Target, a transcriptional regulator (possibly a single domain of it): MSENRVTAAFEAAREKFDSFATVCGILDISNAYAYHVMKEGEMSLPCALKMEIILEGDITWRELCPRQAAKIDVVKERMTIAL

Starting binder, a 124-residue nanobody: QVQLVESGGGLVQAGGSLRLSCAASGRTSSIILMGWFRQAPGKEREFVAAILWNSGSAYYADSVKGRFTISRDNAKNTVYLQMNSLKPEDTAVYYCAALSLNLGGSGPPGKFYWGQGTQVTVSS

Backbone model:
Amino acid sequence: MSENRVTAAFEAAREKFDSFATVCGILDISNAYAYHVMKEGEMSLPCALKMEIILEGDITWRELCPRQAAKIDVVKERMTIAL
Amino acid sequence: QVQLVESGGGLVQAGGSLRLSCAASGRTSSIILMGWFRQAPGKEREFVAAILWNSGSAYYADSVKGRFTISRDNAKNTVYLQMNSLKPEDTAVYYCAALSLNLGGSGPPGKFYWGQGTQVTVSS
């Protein structure tokens, strides 16, 4: 598995909160979900926002859910053009 | 804006106990977690304990498990840290922290707030 921003975020959070288990508890996610999103390089938008706040902005939500961020940007562009 | 005020620090002999308090004020309705970090001279700030505000689930650094207990009083927006069996290695400035999360409003989504710290000194 190549290093990605989701994996980097979990590493930074583990350093801040001492353990992976504590990070998952704070995020209110299972270990299985955490491993899944680290493998995929994409977490849910609510989870990405929590992580950005936990890391005090060192890694942004756009870095943690890049595919969802891209979809949001396309929708915003289309809405702006229509107005 | 959230303000955090710590109290209860002091000087204690090894094996002794102290109880820290941290009161949150301001926009406290979006707080989802409160906790404690500490920083010894020449070291980086390290996690001590945290409590999830709604569930009351508590988390501890390995170095304090079994000796420290975190608790909360939701009505007073206050978190407590009971520190027992204190060791010289526990000497540090203890900082209260709060995590605010606001996903439903038009303002900022949240912030991590810090208190100004309270000194705990454990003599041998």

The site is largely helical. The binder's Phe37, Phe47, Tyr59 and Leu33 cover target Lys16, Phe17, Thr22, Gly25 and Ile26, while its CDR3 loop reaches target Pro46, Leu49, Lys50 and Ile53. At the target's loops, binder Asp62 forms a backbone hydrogen bond with Asp18, and binder Trp114 hydrogen-bonds to Glu56. Numbering is sequential along each chain, not by an antibody scheme.

All structures and outcomes here are computed, and no binder was made or assayed. Each design is compared with the incumbent, the best sequence so far, which is initially the starting binder.

The first design carries Pro109→Thr in CDR3, where the proline grazes target Ile53. The mutation is predicted to be deleterious. Threonine keeps no stable contact, and the loop's packing shifts, with binder Pro108 replacing Leu103 against target Leu49. The proline ring may be needed to hold the loop's shape.

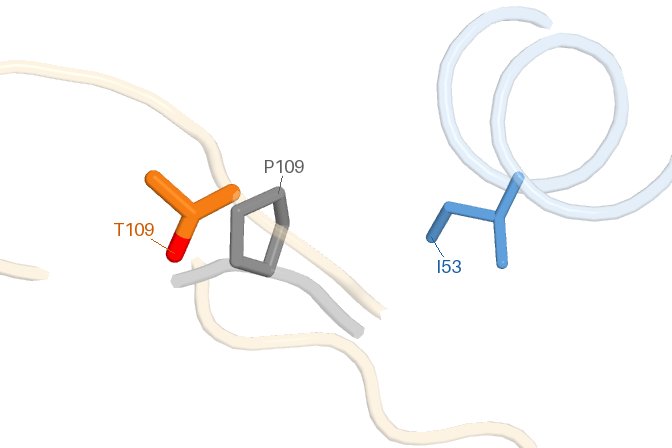
Pro109→Thr near target Ile53, with the old side chain in gray, the new one in orange and target residues in blue. The close-ups each come from a single predicted structure, whose polar contacts are dashed; the text follows the consensus of the predictions, so the two can differ.

Tyr59→Phe removes the hydroxyl from a CDR2 ring that rests on target Thr22 and Gly25. This design comes out behind in the prediction. Phenylalanine keeps both contacts, although binder Leu101 loses target Lys50 elsewhere. The local contacts do not explain the loss.

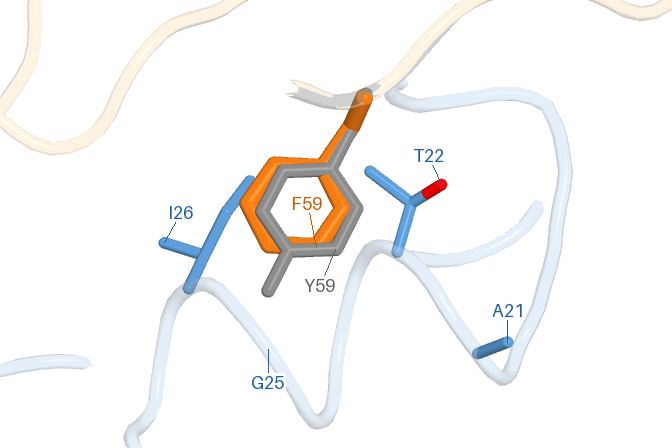
Tyr59→Phe with target Ala21, Thr22, Gly25 and Ile26.

Lys111→Glu reverses the charge of a CDR3 residue that only brushes target Ile53. The result is a predicted loss. Glutamate brushes the same residue and nothing else changes, so the contacts offer no clear cause.

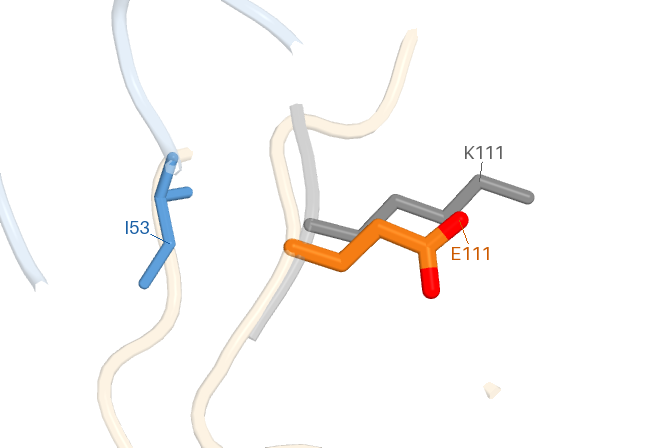
Lys111→Glu beside target Ile53.

Phe112→Tyr adds a hydroxyl to the CDR3 ring lying against target Lys16, Phe17 and Glu56. It is predicted to be strongly deleterious, and the complex can no longer be modelled with confidence. The ring probably occupies a close-fitting space with little room for an added polar group.

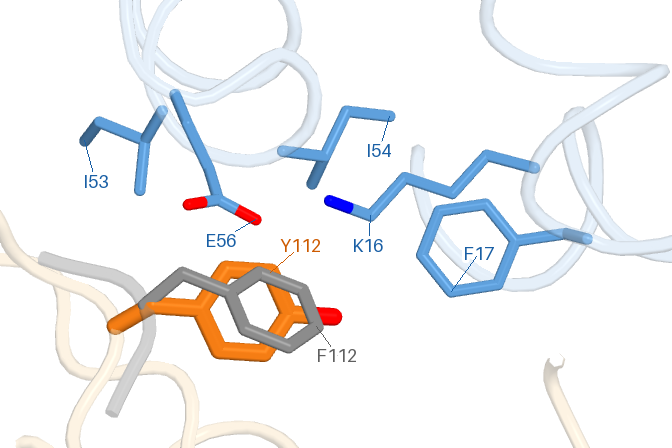
Phe112→Tyr among target Lys16, Phe17, Ile53, Ile54 and Glu56.

The next design combines Tyr59→Val with Leu103→Pro. The tyrosine covers target Thr22 and Gly25, and the CDR3 leucine meets target Pro46 and Leu49. The pair comes out far behind in the prediction, with no reliable binding pose. Valine offers less surface than a ring and proline restricts the backbone, so either could be responsible.

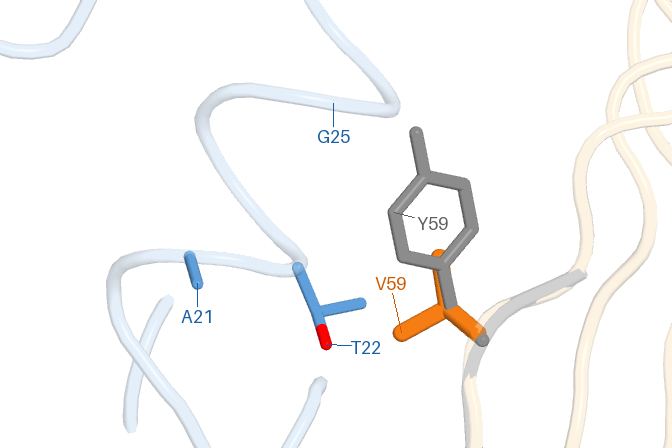
Tyr59→Val, superposed on the incumbent's pose, with target Ala21, Thr22 and Gly25.

Leu52→Thr, at a CDR2 position in marginal contact with target Gly25 and Ile26, is paired with Phe112→Glu, which replaces the ring against target Lys16, Phe17 and Glu56. A large predicted loss follows, and the binder's placement becomes uncertain. A carboxylate beside target Phe17 and the acidic Glu56 is a plausible cause, but the two mutations are not separated.

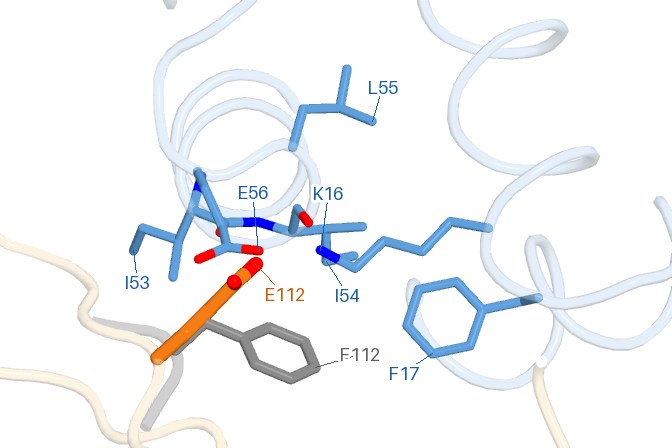
Phe112→Glu, superposed on the incumbent's pose, with target Lys16, Phe17, Ile54 and Glu56.

Lys111→Gln puts an uncharged amide in place of the lysine that skims target Ile53. The mutation is predicted to be deleterious. Glutamine touches Ile53 just as lightly, and binder Leu99 gains a contact with target Ile54. Simply removing the positive charge appears not to help.

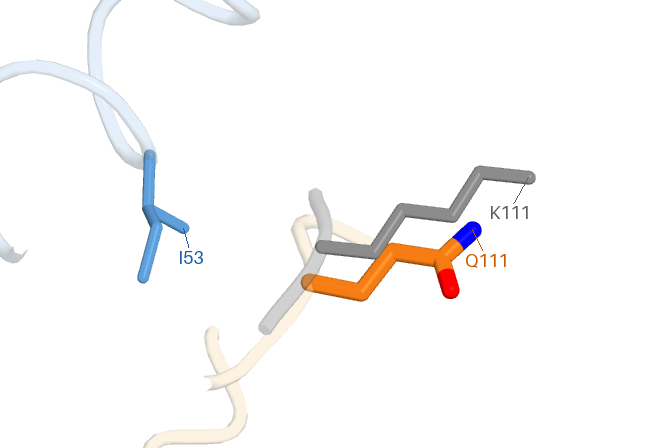
Lys111→Gln beside target Ile53.

Lys111→Tyr places an aromatic ring at the same position on the fringe of target Ile53. This design comes out ahead in the prediction and becomes the incumbent. Tyrosine itself hardly touches Ile53, but CDR3 repacks. Binder Pro109 now lies against target Leu49 and Glu52, and Leu99 reaches target Ile54, while Leu101 and Leu103 release target Lys50 and Leu49, respectively. Glutamine also produced the Ile54 contact, so the likelier explanation is that the ring favors a loop shape that seats Pro109 on the helix.

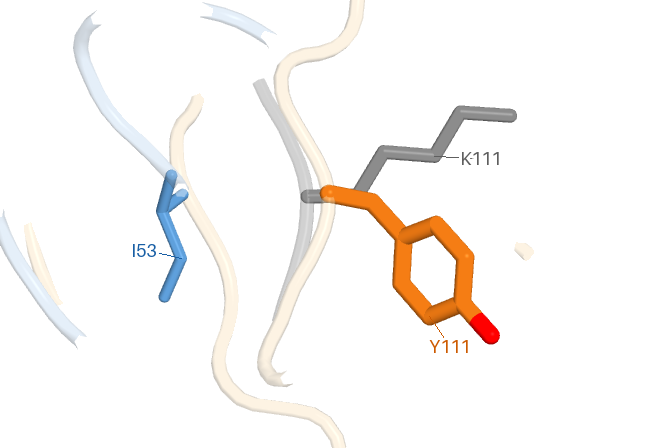
Lys111→Tyr beside target Ile53.

With Tyr111 retained, Pro109→Phe and Gly110→Glu are introduced together. The proline now sits on target Leu49, Glu52 and Ile53, and the glycine lightly touches Ile53. The combination is predicted to be strongly deleterious and yields no dependable model of the complex. Proline and glycine both have unusual backbone preferences, and replacing them together may disrupt the loop.

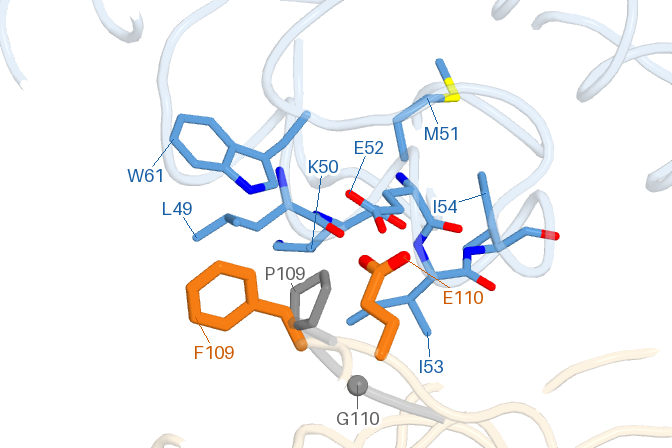
Pro109→Phe and Gly110→Glu, superposed on the incumbent's pose, with target Leu49, Glu52, Ile53 and Trp61.

Leu52→Lys and Ala58→Thr both fall in CDR2. The leucine grazes target Gly25 and Ile26, and the alanine has no persistent target contact. The pair gives a predicted gain, and both mutations join Tyr111 in the new incumbent. Lys52 lies along target Ile26, hydrogen-bonds to the backbone of Gly25 and forms a salt bridge with Asp28, while Thr58 stays off the target. Lysine suits this spot because its hydrocarbon stem can cover a nonpolar residue while its amine reaches polar partners. It probably accounts for the gain, though neither mutation is tried alone.

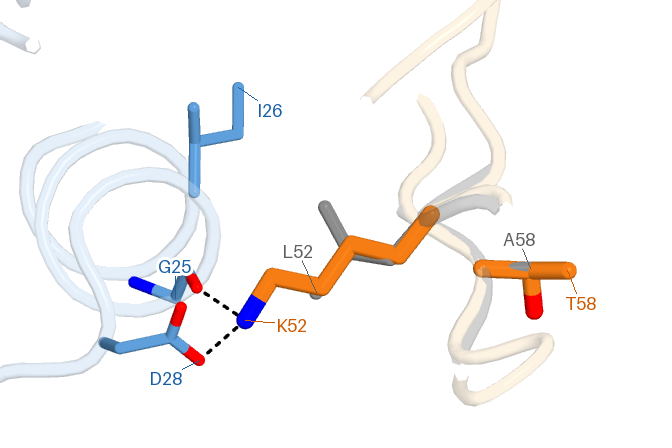
Leu52→Lys and Ala58→Thr with target Gly25, Ile26 and Asp28.

Phe112→Arg replaces the ring that, in this incumbent, contacts target Lys16, Phe17, Ile54 and Glu56. The prediction puts it far behind. Arginine forms a salt bridge with Glu56 and both packs against Ile54 and hydrogen-bonds to its backbone, but it leaves Lys16 and Phe17. Binder Phe37 also loses target Lys16, and Pro109 loses target Glu52 and Ile53. The new polar bonds, along with added contacts from binder Ile32 and Leu101, apparently cannot replace the packing organized around the ring.

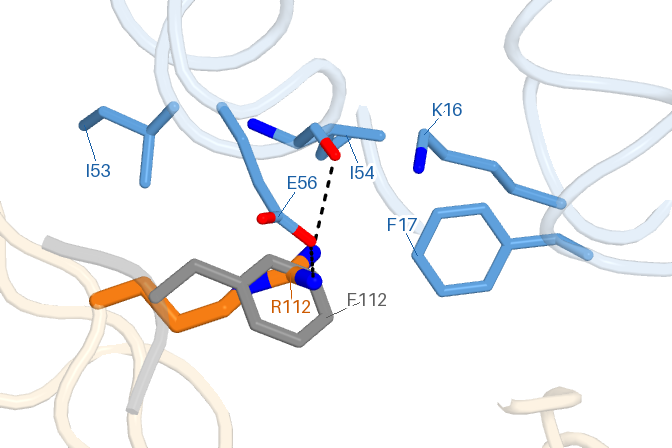
Phe112→Arg among target Lys16, Phe17, Ile53, Ile54 and Glu56.

Pro109→Ala trims the residue seated on target Leu49, Glu52 and Ile53 to a methyl group. A predicted loss results. Alanine only skims Leu49 and Ile53, which suggests that a small nonpolar side chain lacks the ring's surface, its rigidity, or both.

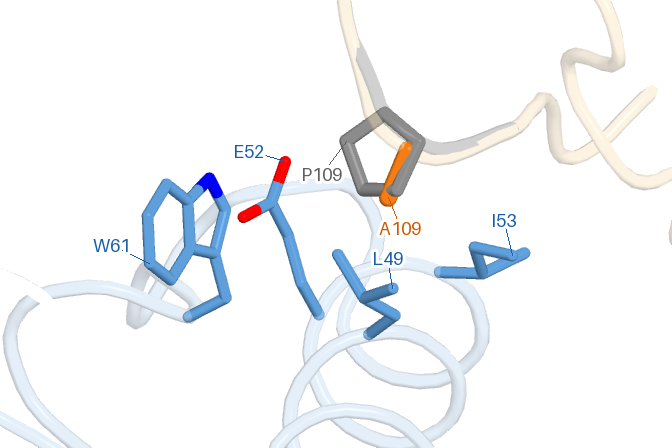
Pro109→Ala with target Leu49, Glu52, Ile53 and Trp61.

Pro109→Asn offers a polar amide to the same patch of target Leu49, Glu52 and Ile53. It is predicted to be deleterious. Asparagine retains only a faint contact with Ile53, and binder Pro108 moves onto target Leu49. The threonine design showed this shift too, consistent with a loop that settles differently without Pro109.

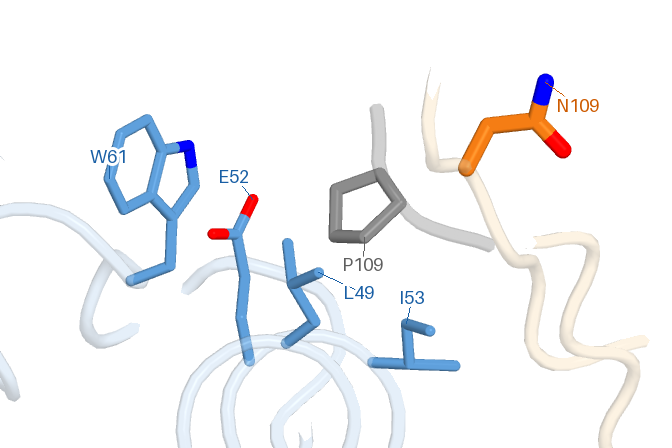
Pro109→Asn with target Leu49, Glu52, Ile53 and Trp61.

Leu99→Arg and Pro109→Glu bring two charges into CDR3. The leucine contacts target Ile53 and Ile54, and the proline contacts target Leu49, Glu52 and Ile53. The predicted loss is large, and no trustworthy pose emerges. Charged groups are probably poor partners for this mostly aliphatic surface, and the glutamate could also be repelled by target Glu52. Their individual effects are unresolved.

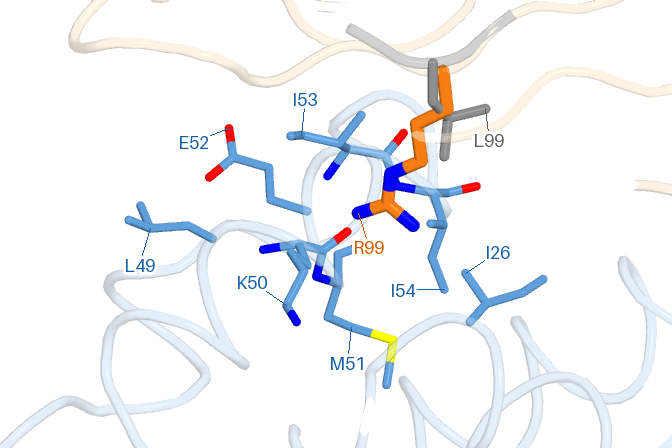
Leu99→Arg, superposed on the incumbent's pose, with target Ile26, Leu49, Lys50, Ile53 and Ile54.

Pro109→Met and Gly110→Arg lengthen both the residue on target Leu49, Glu52 and Ile53 and its neighbor at the edge of Ile53. This design comes out far behind in the prediction. Arg110 and binder Leu101 now press on target Ile53, but methionine scarcely reaches it and loses Leu49 and Glu52. The added contacts seem not to make up for an altered loop, although neither mutation can be singled out.

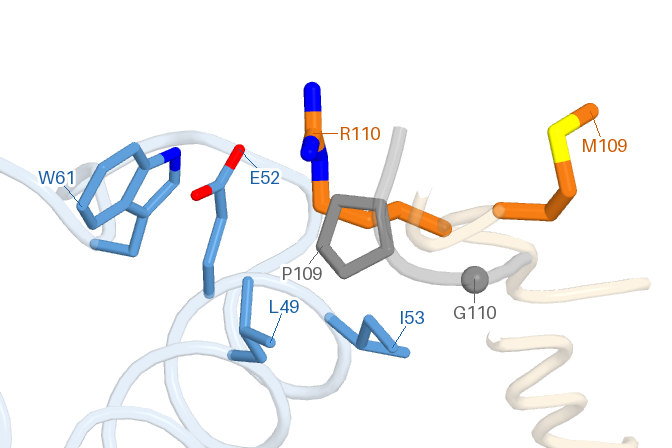
Pro109→Met and Gly110→Arg, with the incumbent superposed on the new pose, near target Leu49, Glu52, Ile53 and Trp61.

Phe112→Leu substitutes a smaller, still hydrophobic side chain for the ring against target Lys16, Phe17, Ile54 and Glu56. The mutation is predicted to be deleterious. Leucine keeps only Glu56 and, as with arginine, binder Phe37 loses target Lys16 while Pro109 loses target Glu52 and Ile53. The loss is milder than with arginine, suggesting that hydrophobicity helps but that the size and shape of the ring also matter.

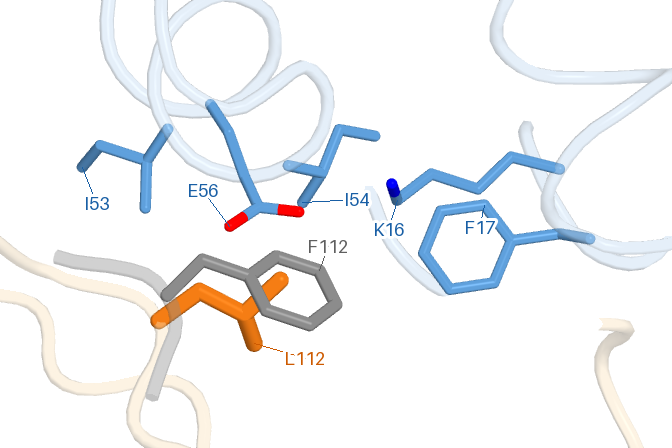
Phe112→Leu among target Lys16, Phe17, Ile53, Ile54 and Glu56.

The best design overall carries Leu52→Lys, Ala58→Thr and Lys111→Tyr. It comes out far ahead of the starting binder in the prediction, and its interface is modelled with confidence.

Final binder sequence: QVQLVESGGGLVQAGGSLRLSCAASGRTSSIILMGWFRQAPGKEREFVAAIKWNSGSTYYADSVKGRFTISRDNAKNTVYLQMNSLKPEDTAVYYCAALSLNLGGSGPPGYFYWGQGTQVTVSS

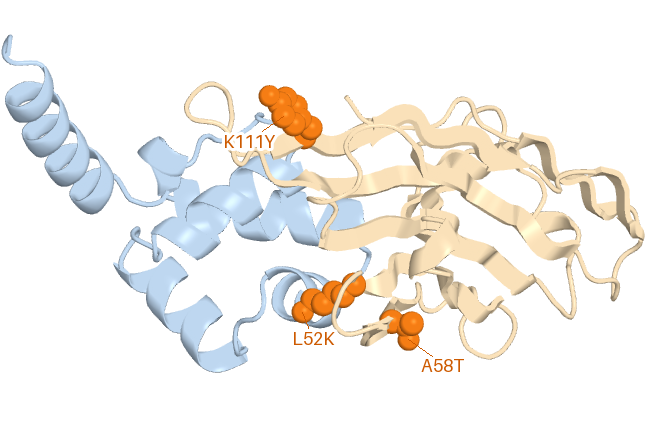
The whole final complex, with the target in pale blue, the binder in pale orange and the side chains that differ from the start as orange spheres.

For this target, the predictions favor a nonpolar core with polar contacts at its edge. Binder position 112 calls for phenylalanine against target Lys16, Phe17, Ile54 and Glu56. Position 109 calls for proline on target Leu49, Glu52 and Ile53, with Leu99 nearby on target Ile53 and Ile54. Tyrosine is preferred at binder position 111, apparently for its effect on the loop, and at 59, over target Thr22 and Gly25. At binder position 52, lysine, introduced together with Thr58, spans target Ile26 to reach the Gly25 backbone and Asp28. Binder Leu33, Phe37, Phe47, Ala61, Asp62 and Trp114 also line the interface but are never varied, so their preferences are unknown.

The predictions disfavor replacing the binder's Phe112 or Pro109, even conservatively, and placing glutamate or glutamine at 111. Changes to binder Leu99, Leu103 and Gly110 appear only in pairs, all with large predicted losses, and warrant caution. Above all, the predictions favor adding a salt bridge where the existing packing stays intact, and avoiding one that displaces it.